Let's begin with the starting design, a nanobody, and how it sat on its target, vertebrate Regulator of microtubule dynamics protein 1. Every structure and every change in binding I'll describe was computed, not measured.

Here is the target: VFGKLTLFRRGIALSAVSYLGYEAFNLISHSAVVHASIKVEETIEQADYLYGSGETKKLYQLLIQHKTSEDAEILWRLARASRDLAQLSSTTAEEKKQLVYEALEYAKKALEKNESSFAVHKWYAICISDVGDYEGIKTKIANAYVIKEHFQKAIELNPKDATSIHLMGIWCYSFAEMPWYQSKIAAVLFATPPSSTYEEALRYFHKAEEADPNFYSKNLLLLGKTYMKLNNKKMALLWLTKAKDYPAHTEEDKQVQKEAVELLNSI

And here is the starting binder: QLQLVESGGGLVQAGGSLRLSCTASGSAIAMGWFRQGPGKEREFVAVINVENGRTYYVDSVKGRFTISRDNAKNTLYLQMNSLKSEDTAVYYCAAQRTSNTLDFDYWGKGTRVTVSS

This is the structural model for those sequences.
């Protein structure tokens, strides 16, 4: 359940500075070999700017022109852009299904080209999770193990990427929420699903917050919710209050704030 | 579209036995029994995989209850032996037709079992 991932849009100021510096560099370099490398870097710089500014359709139109690229950094960004386009309210259910599977194909290609990139592993896992809405339970269970593997690899490759750590926390939380009997029913009917605990989820959500304090209002909310599941009212109040007081800049932040307030009132 | 009709509930003394039946109007990949005691939430009792016959039981009924199915009659059974007062509940038949969810999609209206001490 990795719905909207708006936290990546916080780099807009850095993108603008990088863009200006990149333009100056490009004017200096004239070699054909250097020019080819600069073209890939220019595309990535433009993509990062458009992503940070929330220009989902423009970003997709830029990156889809490079769908046959052999460059993993372009390909995982195209997977992300395809997914973001699929999530627009204007996207039909039929178009959404197509875009989600296209995103997975781009993420697969990225993984084939560079298994050492943490972003490639992260977006591959996200894209596999996204197709779960269209898959049977046996496939979803098998994919859950693959998703865990790739989130863990992303964290190994970049232990300071708070987003990868947060996503691993969500994975743990989701399986901790599964009623014990539902796990046994799944094993009888389909396959044994993975298991996790709220304690494990809590450790990941704390590690994400430690890696980048206040990076994501939903991580604050999930810290609070996880403490509620563990019957720790004191810590739940602390973290839910932090989520309520987070400066809401996106629609997701506003939903997090609303849910935090509702949960605080229910205690 | 799938309809489930339970029968076989009633009043029984502790230590006694009952057999519940559930007739299904069509095919399912899994069938099971749930129960809801007075003032309690609905809880899982047992499940059977229709294709291969594998079963699973909640610990509190293991060794006392047996889930089974008559494929020809499209009928699910729950044989309940050594009944206890805590087994008092409305028992619901449930079925799953597709492999797309872990939730049971179809439910009967329930049959009441009362175990007197």
């Amino acid at each position: 359940v990795f719905g909207k991932l708006t936290l990546f849009r916080r780099g807009i100021a850095l993108s603008a500075v990088s863009y200006l510096g990149y333009e100056a560099f490009n004017l200096i370099s004239h070699s054909a070999v250097v020019h080819a490398s600069i073209k890939v870097e220019e595309t990535i710089e433009q993509a990062d700017y458009l992503y940070g500014s929330g220009e989902t359709k423009k970003l997709y139109q830029l990156l889809i022109q490079h769908k046959t690229s052999e460059d993993a950094e372009i390909l995982w960004r195209l997977a992300r852009a395809s997914r973001d386009l699929a999530q627009l309210s204007s996207t039909t259910a039929e178009e959404k299904k197509q875009l989600v599977y296209e995103a997975l194909e781009y993420a697969k290609k990225a993984l084939e080209k560079n298994e050492s990139s943490f972003a490639v592993h992260k977006w591959y896992a996200i894209c596999i999770s996204d197709v779960g809405d269209y898959e049977g339970i046996k496939t979803k269970i098998a994919n859950a193990y693959v998703i865990k593997e790739h989130f863990q690899k992303a964290i190994e490759l970049n232990p300071k990427d708070a987003t990868s750590i947060h996503l691993m926390g969500i994975w743990c939380y989701s399986f901790a929420e599964m009623p014990w009997y539902q796990s046994k029913i799944a094993a009888v009917l389909f396959a044994t699903p993975p298991s996790s605990t709220y304690e494990e989820a809590l450790r990941y959500f704390h590690k994400a917050e430690e890696a980048d304090p206040n990076f994501y209002s939903k991580n604050l909310l999930l810290l609070g919710k996880t403490y509620m599941k563990l019957n720790n009212k004191k810590m739940a109040l602390l973290w839910l209050t932090k989520a309520k007081d987070y400066p809401a800049h996106t629609e997701e932040d506003k939903q997090v704030q609303k849910e935090a307030v509702e949960l605080l009132n229910s205690i | 579209q799938l309809q489930l009709v339970e029968s076989g509930g009633g009043l029984v003394q502790a230590g006694g036995s009952l057999r519940l039946s559930c007739t299904a109007s069509g095919s399912a990949i899994a069938m099971g029994w749930f129960r809801q005691g007075p003032g309690k939430e609905r809880e899982f009792v047992a499940v059977i995989n229709v294709e291969n016959g594998r079963t699973y039981y909640v610990d509190s009924v293991k060794g006392r209850f047996t889930i089974s199915r008559d494929n020809a009659k499209n009928t699910l059974y729950l044989q309940m032996n050594s009944l206890k007062s805590e087994d008092t509940a409305v028992y619901y038949c449930a079925a799953q037709r597709t492999s797309n969810t872990l939730d049971f999609d179809y439910w009967g209206k329930g049959t009441r079992v009362t175990v007197s001490s």

I'll number residues sequentially along each chain, without an antibody scheme. The binder lay against a largely hydrophobic helical stretch of the target, from Trp180 to Phe190. Its Phe44, Val47 and Phe104 gathered around the target's Ile185, while its Leu102 reached between that helix and the target's Ile137. Hydrogen bonds ran from the binder's Asn49 to the backbone of Val188, from its Asp103 to Gln182, and from its Ser99 backbone to that of Ile137.

Each candidate was built from the best design up to that point, which I'll call the parent sequence.

## Candidate 1: Asn100

The first substitution was Asn100 to Tyr. The asparagine had only brushed the target's Glu135, Gly136, Ile137 and Lys140. The binder with tyrosine was predicted to bind more avidly than the parent sequence.

The new side chain rested on the target's loop residues Glu135 and Gly136. Glycine leaves its backbone exposed, and a flat ring probably suited that surface. Tyr100 was carried forward.

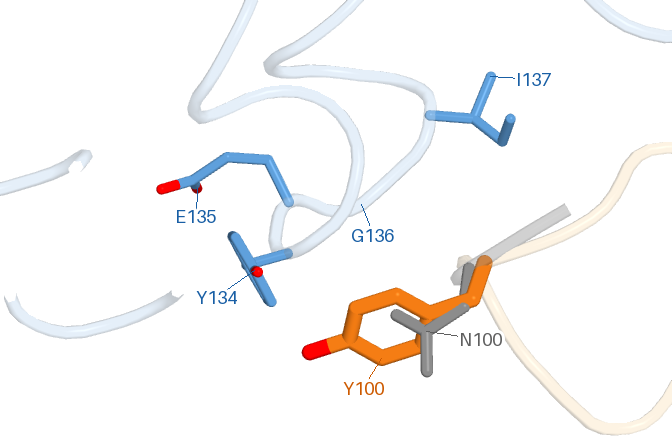
Asn100 to Tyr, with the old side chain in gray, the new one in orange, and the target's Tyr134 through Ile137 in blue. Only one of the repeated predictions is pictured each time, with dashes for its possible hydrogen bonds; only those that persist from model to model count as bonds in the text.

## Candidate 2: Tyr56 and Leu102

Next came Tyr56 to Glu together with Leu102 to Ile. The tyrosine had lain against the target's Trp180 and Lys184, and the leucine against Ile137, Gln182, Ala186 and Phe190. With both substitutions in place, predicted binding fell sharply.

The binder could not be placed reliably, so there were no new contacts to read. Losing a ring or moving a branch point in a snug site could each have been costly, but this candidate did not separate them. Neither was kept.

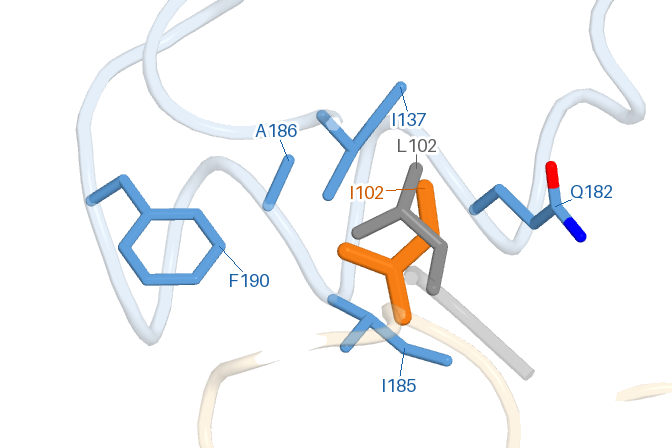
Leu102 to Ile among the target's Ile137, Gln182, Ile185, Ala186 and Phe190.

## Candidate 3: Tyr100 and Leu102

This candidate combined Tyr100 to Gln, over the target's Glu135 and Gly136, with Leu102 to Phe, between the target's Ile137 and the hydrophobic helix. Carrying both, the binder was severely impaired in modelled binding relative to the parent sequence.

Again, no trustworthy arrangement emerged. Phenylalanine may have been too bulky, or glutamine a poor stand-in for the ring, or both. The parent sequence stood.

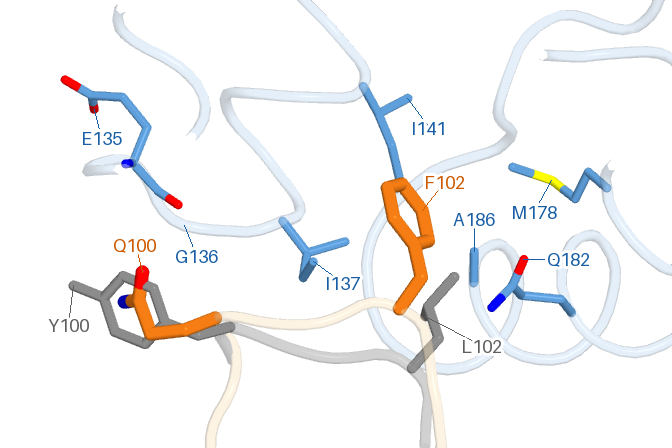
Tyr100 to Gln and Leu102 to Phe, near target residues including Glu135, Gly136, Ile137, Gln182 and Ala186.

## Candidate 4: Thr101 and Asp105

Here the substitutions were Thr101 to Ser and Asp105 to Glu. The threonine had grazed the target's Ile137, and the aspartate had no lasting contact with the target. In simulations of the complex, this variant was predicted to bind more favorably than the parent sequence.

Ser101 still only grazed Ile137, and Glu105 found no steady partner, but elsewhere the binder's Phe34 now met the target's Tyr181. Perhaps the binder settled a little differently. The local contacts did not explain the gain, and I can't credit either substitution alone. Both were carried forward.

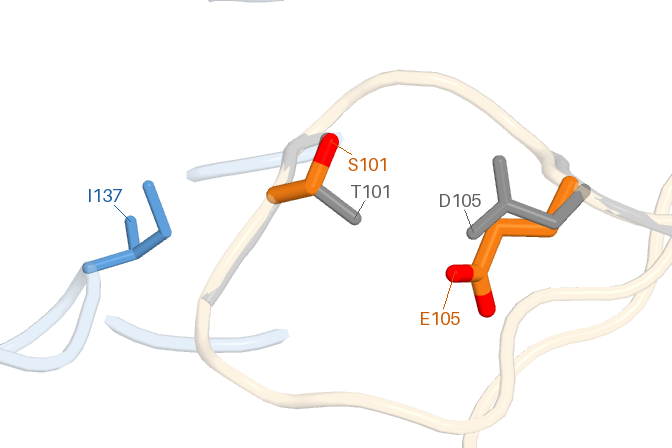
Thr101 to Ser and Asp105 to Glu, with the target's Ile137.

## Candidate 5: Tyr56

Tyr56 to Glu then returned by itself, removing the ring that lay on the target's Trp180 and Lys184. This binder was expected to bind less avidly than the parent sequence.

The glutamate touched Lys184 and Val188, and even formed a salt bridge with the lysine. But it lost Trp180, and the binder's Lys62 came close to the like-charged Lys184. Exposed salt bridges compete with water, and this one probably could not repay the lost aromatic packing. Tyr56 stayed.

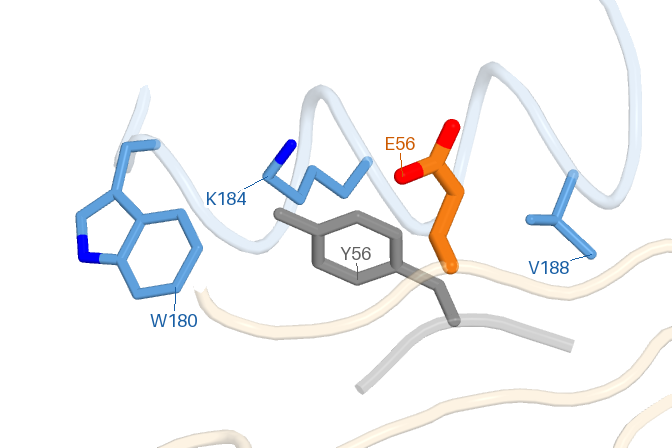
Tyr56 to Glu beside the target's Trp180, Lys184 and Val188.

## Candidate 6: Tyr100

Now consider Tyr100 to Asp, which replaced the ring on the target's Glu135 and Gly136 with a short acid. With aspartate in place, computed binding dropped below that of the parent sequence.

Asp100 made only glancing contact with the target's Gly136, Ile137 and Lys140, and no salt bridge appeared. The lost packing on the loop was the likely cost, and the substitution was discarded.

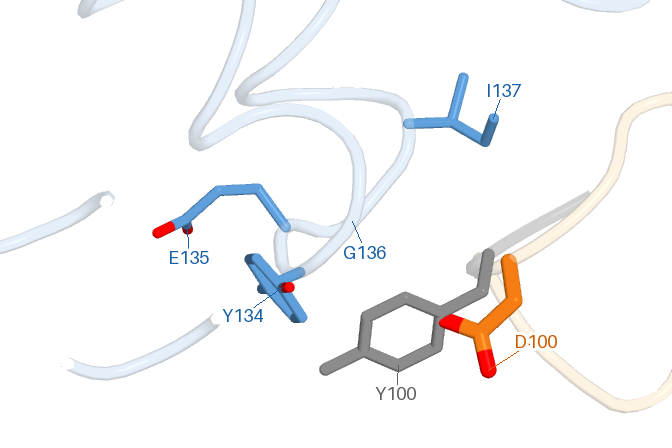
Tyr100 to Asp beside the target's Tyr134, Glu135, Gly136 and Ile137.

## Candidate 7: Tyr100

Tyr100 to Val exchanged that same ring, on the same target loop, for a small hydrophobic group. Carrying valine, the binder was greatly impaired in predicted binding compared with the parent sequence.

Valine skimmed the target's Ile137 and Lys140 and left Glu135 and Gly136 uncovered. That suggested the position needed reach and shape, beyond simple hydrophobicity. The tyrosine remained.

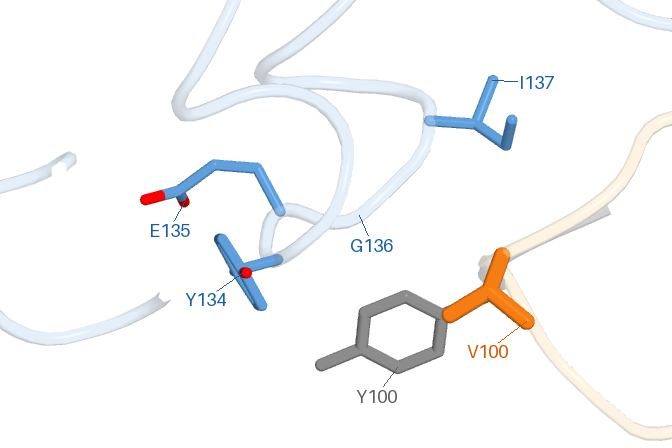
Tyr100 to Val next to the target's Tyr134 through Ile137.

## Candidate 8: Val47 and Phe104

Over at the helix, Val47 to Tyr was paired with Phe104 to Met. Both old residues had pressed on the target's Ile185, and the valine on Val188 too. In simulations, the variant was predicted to bind far less favorably than the parent sequence.

Its position on the target was too uncertain to interpret. Tyrosine may have crowded the cluster around Ile185, or flexible methionine may have supported it less well than a ring. Both were dropped.

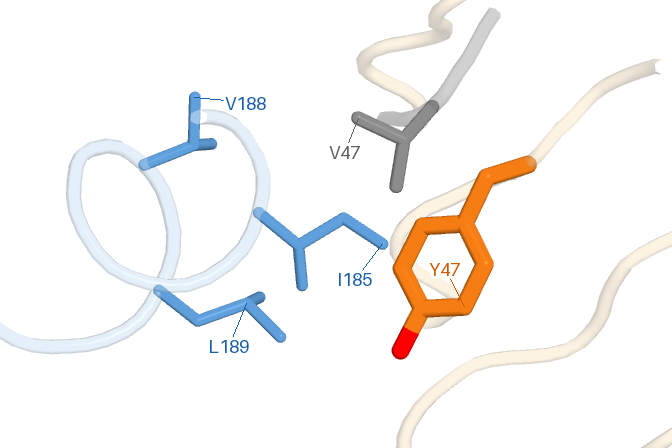
Val47 to Tyr with the target's Ile185, Val188 and Leu189.

## Candidate 9: Tyr100 and Ser101

Tyr100 to Leu came with the reversion Ser101 to Thr. The tyrosine had covered the target's Glu135 and Gly136, while the serine had scarcely reached Ile137. The binder with this pair was predicted to bind much less avidly than the parent sequence.

Leu100 touched the loop region only lightly, and Thr101 stayed at the fringe of Ile137. Losing the ring would fit the other results at position 100, although the reversion may also have contributed. The parent sequence was retained.

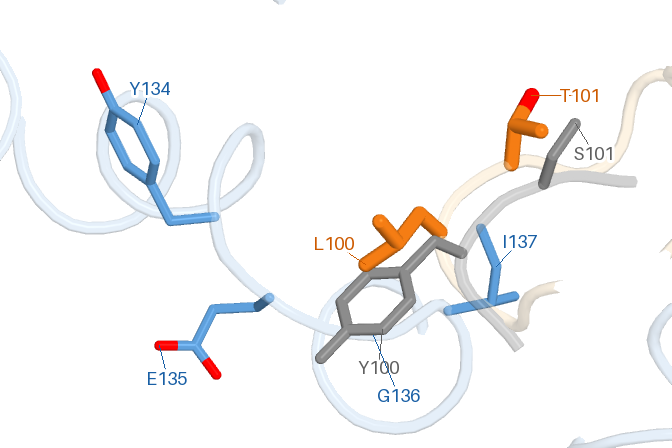
Tyr100 to Leu and Ser101 to Thr beside the target's Tyr134 through Ile137.

## Candidate 10: Ala30

Ala30 to Gly removed a methyl group that had rested on the target's Leu189. With glycine in place, predicted binding rose above that of the parent sequence.

Gly30 itself hardly met Leu189, but the binder's Val47 and Gln96 now closed against it, while the binder's Arg54 eased off the target's Val188. My inference is that extra room or backbone freedom let the surrounding residues fit the leucine better. Gly30 was carried forward.

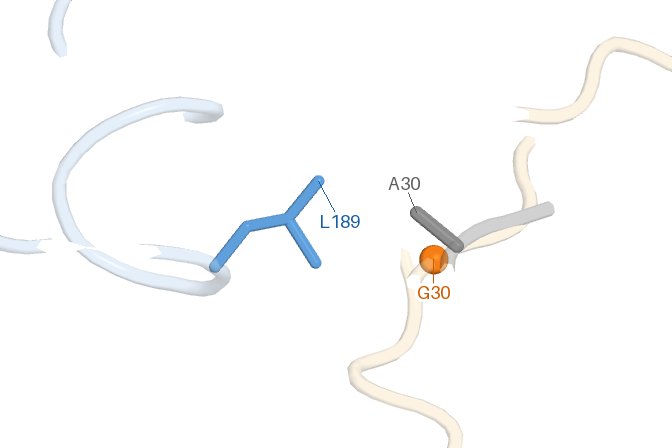
Ala30 to Gly next to the target's Leu189.

## Candidate 11: Arg54 and Ser99

The next pair was Arg54 to His and Ser99 to Gly. The arginine by now only brushed the target's Val188, and the serine shared a backbone hydrogen bond with Ile137. Carrying both, the binder was essentially unchanged from the parent sequence in modelled binding.

His54 was just as peripheral, and Gly99 kept the bond, which needs no side chain. The binder's Tyr56 gained packing on Trp180 and its Gln96 on Phe190, and its Tyr100 gained a backbone hydrogen bond to Lys140. These added target contacts brought no evident benefit, and the pair was not kept.

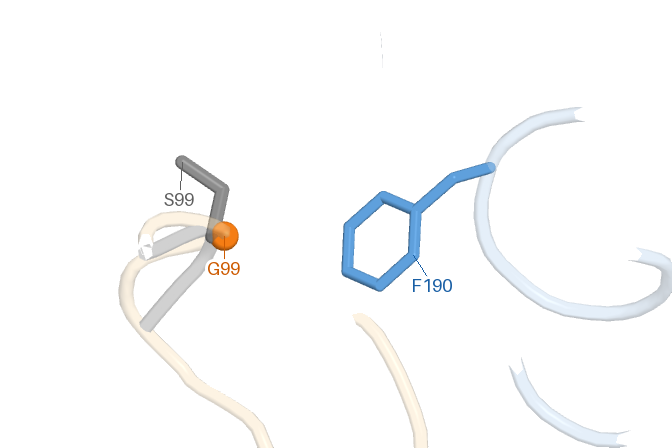
Ser99 to Gly with the target's Phe190.

## Candidate 12: Ser99

Ser99 to Pro put a rigid residue where the backbone bonded to the target's Ile137. From simulations of the complex, this variant was expected to bind about as favorably as the parent sequence.

The bond survived, presumably through the binder's carbonyl, since proline has no amide hydrogen to donate. The binder's Gln96 slipped off the target's Leu189 at no apparent cost. Ser99 stayed.

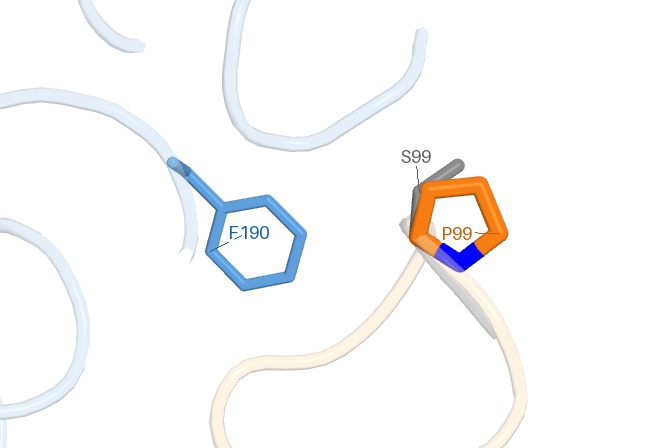
Ser99 to Pro with the target's Phe190.

## Candidate 13: Ile29

Ile29 to Leu reshaped a side chain that had leaned on the target's Phe190. The resulting binder was expected to bind about as avidly as the parent sequence.

Leucine made only light contact with Leu189 and Phe190, and the binder's Val47 lost its packing against Leu189. Close packing at position 29 therefore seemed dispensable, but the substitution was not adopted.

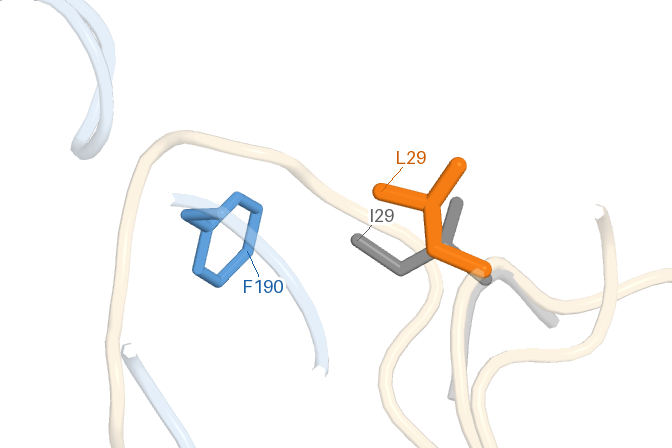
Ile29 to Leu beside the target's Phe190.

## Candidate 14: Thr55

Thr55 to Leu changed a residue that had just skimmed the target's Val188. With leucine in place, computed binding stayed roughly level with the parent sequence.

The larger side chain engaged Val188 no more than before, so its extra hydrophobic surface probably went unused. Thr55 remained.

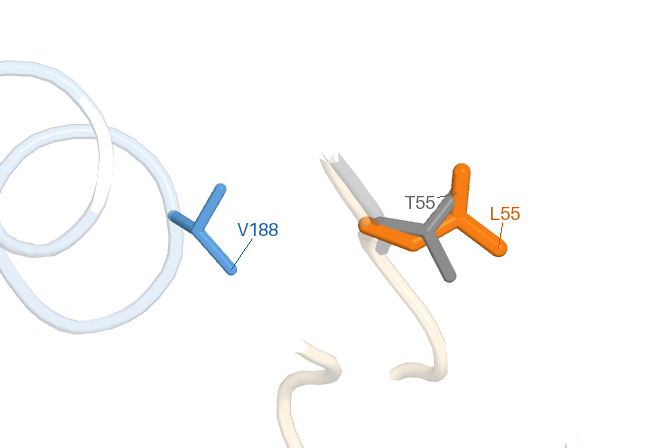
Thr55 to Leu near the target's Val188.

## Candidate 15: Ser101 and Leu102

This candidate joined Ser101 to Trp with Leu102 to Asp. The serine had grazed the target's Ile137 and Phe190, while the leucine had nestled among Ile137, Gln182, Ala186 and Phe190. Carrying both, the binder was impaired in predicted binding relative to the parent sequence.

Trp101 spread over the target's Ile137, Ile141, Met178 and Pro193, but Asp102 kept only a faint contact with Gln182, and the binder's Gln96 left Leu189. Putting a charge in the leucine's largely nonpolar site probably outweighed anything tryptophan offered, though neither was tried alone. Neither was kept.

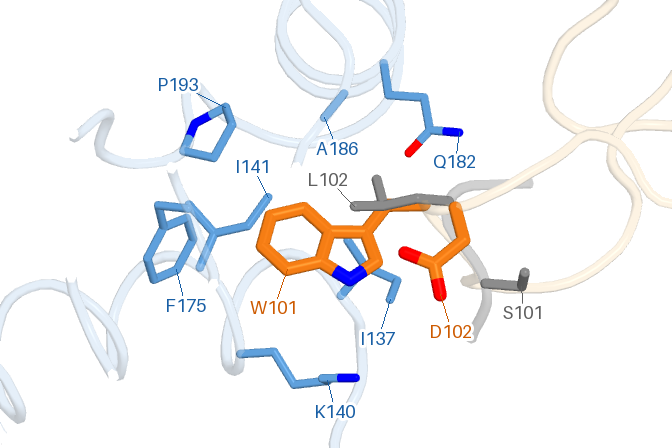
Ser101 to Trp and Leu102 to Asp, among target residues including Ile137, Ile141, Gln182, Ala186 and Pro193.

## What the predictions favored

The best design overall was candidate 10, which carried Ala30 to Gly, Asn100 to Tyr, Thr101 to Ser and Asp105 to Glu. It was predicted to bind far better than the starting design, and its interface was modelled with confidence.

Here is its sequence: QLQLVESGGGLVQAGGSLRLSCTASGSAIGMGWFRQGPGKEREFVAVINVENGRTYYVDSVKGRFTISRDNAKNTLYLQMNSLKSEDTAVYYCAAQRTSYSLDFEYWGKGTRVTVSS

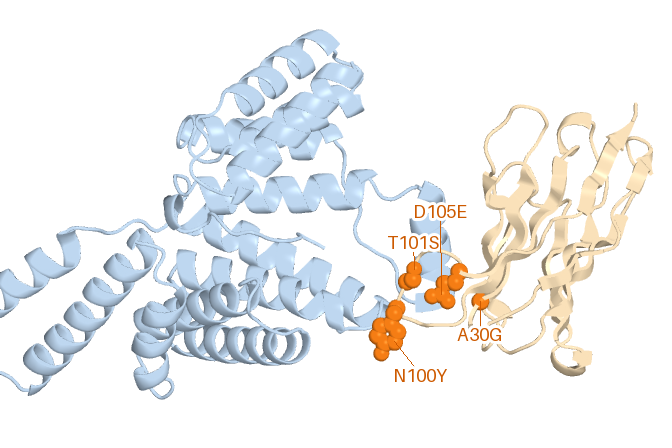
The whole final complex, with the target in pale blue, the binder in pale orange, and side chains that differ from the start as orange spheres.

So what did this target want? The predictions favored hydrophobic cover for its helix, with the binder's Phe34 and Phe44 on Tyr181, its Val58 on Trp180, and its Phe44, Val47 and Phe104 around Ile185, alongside hydrogen bonds from its Asn49 and Asp103. They favored tyrosine at binder position 100 to lie on the loop, tyrosine over glutamate at 56, and glycine over alanine at 30. Ser101 and Glu105 were favored as a pair. Leucine looked best suited to 102, although every replacement there came with another substitution.

Binder position 99 seemed to need only its backbone, and 29, 54 and 55 tolerated what was tried. The predictions argued against smaller, nonaromatic residues at 100 and against trading the ring at 56 for a salt bridge. More tentatively, they also argued against altering the shape or charge of the hydrophobic side chains at 47, 102 and 104.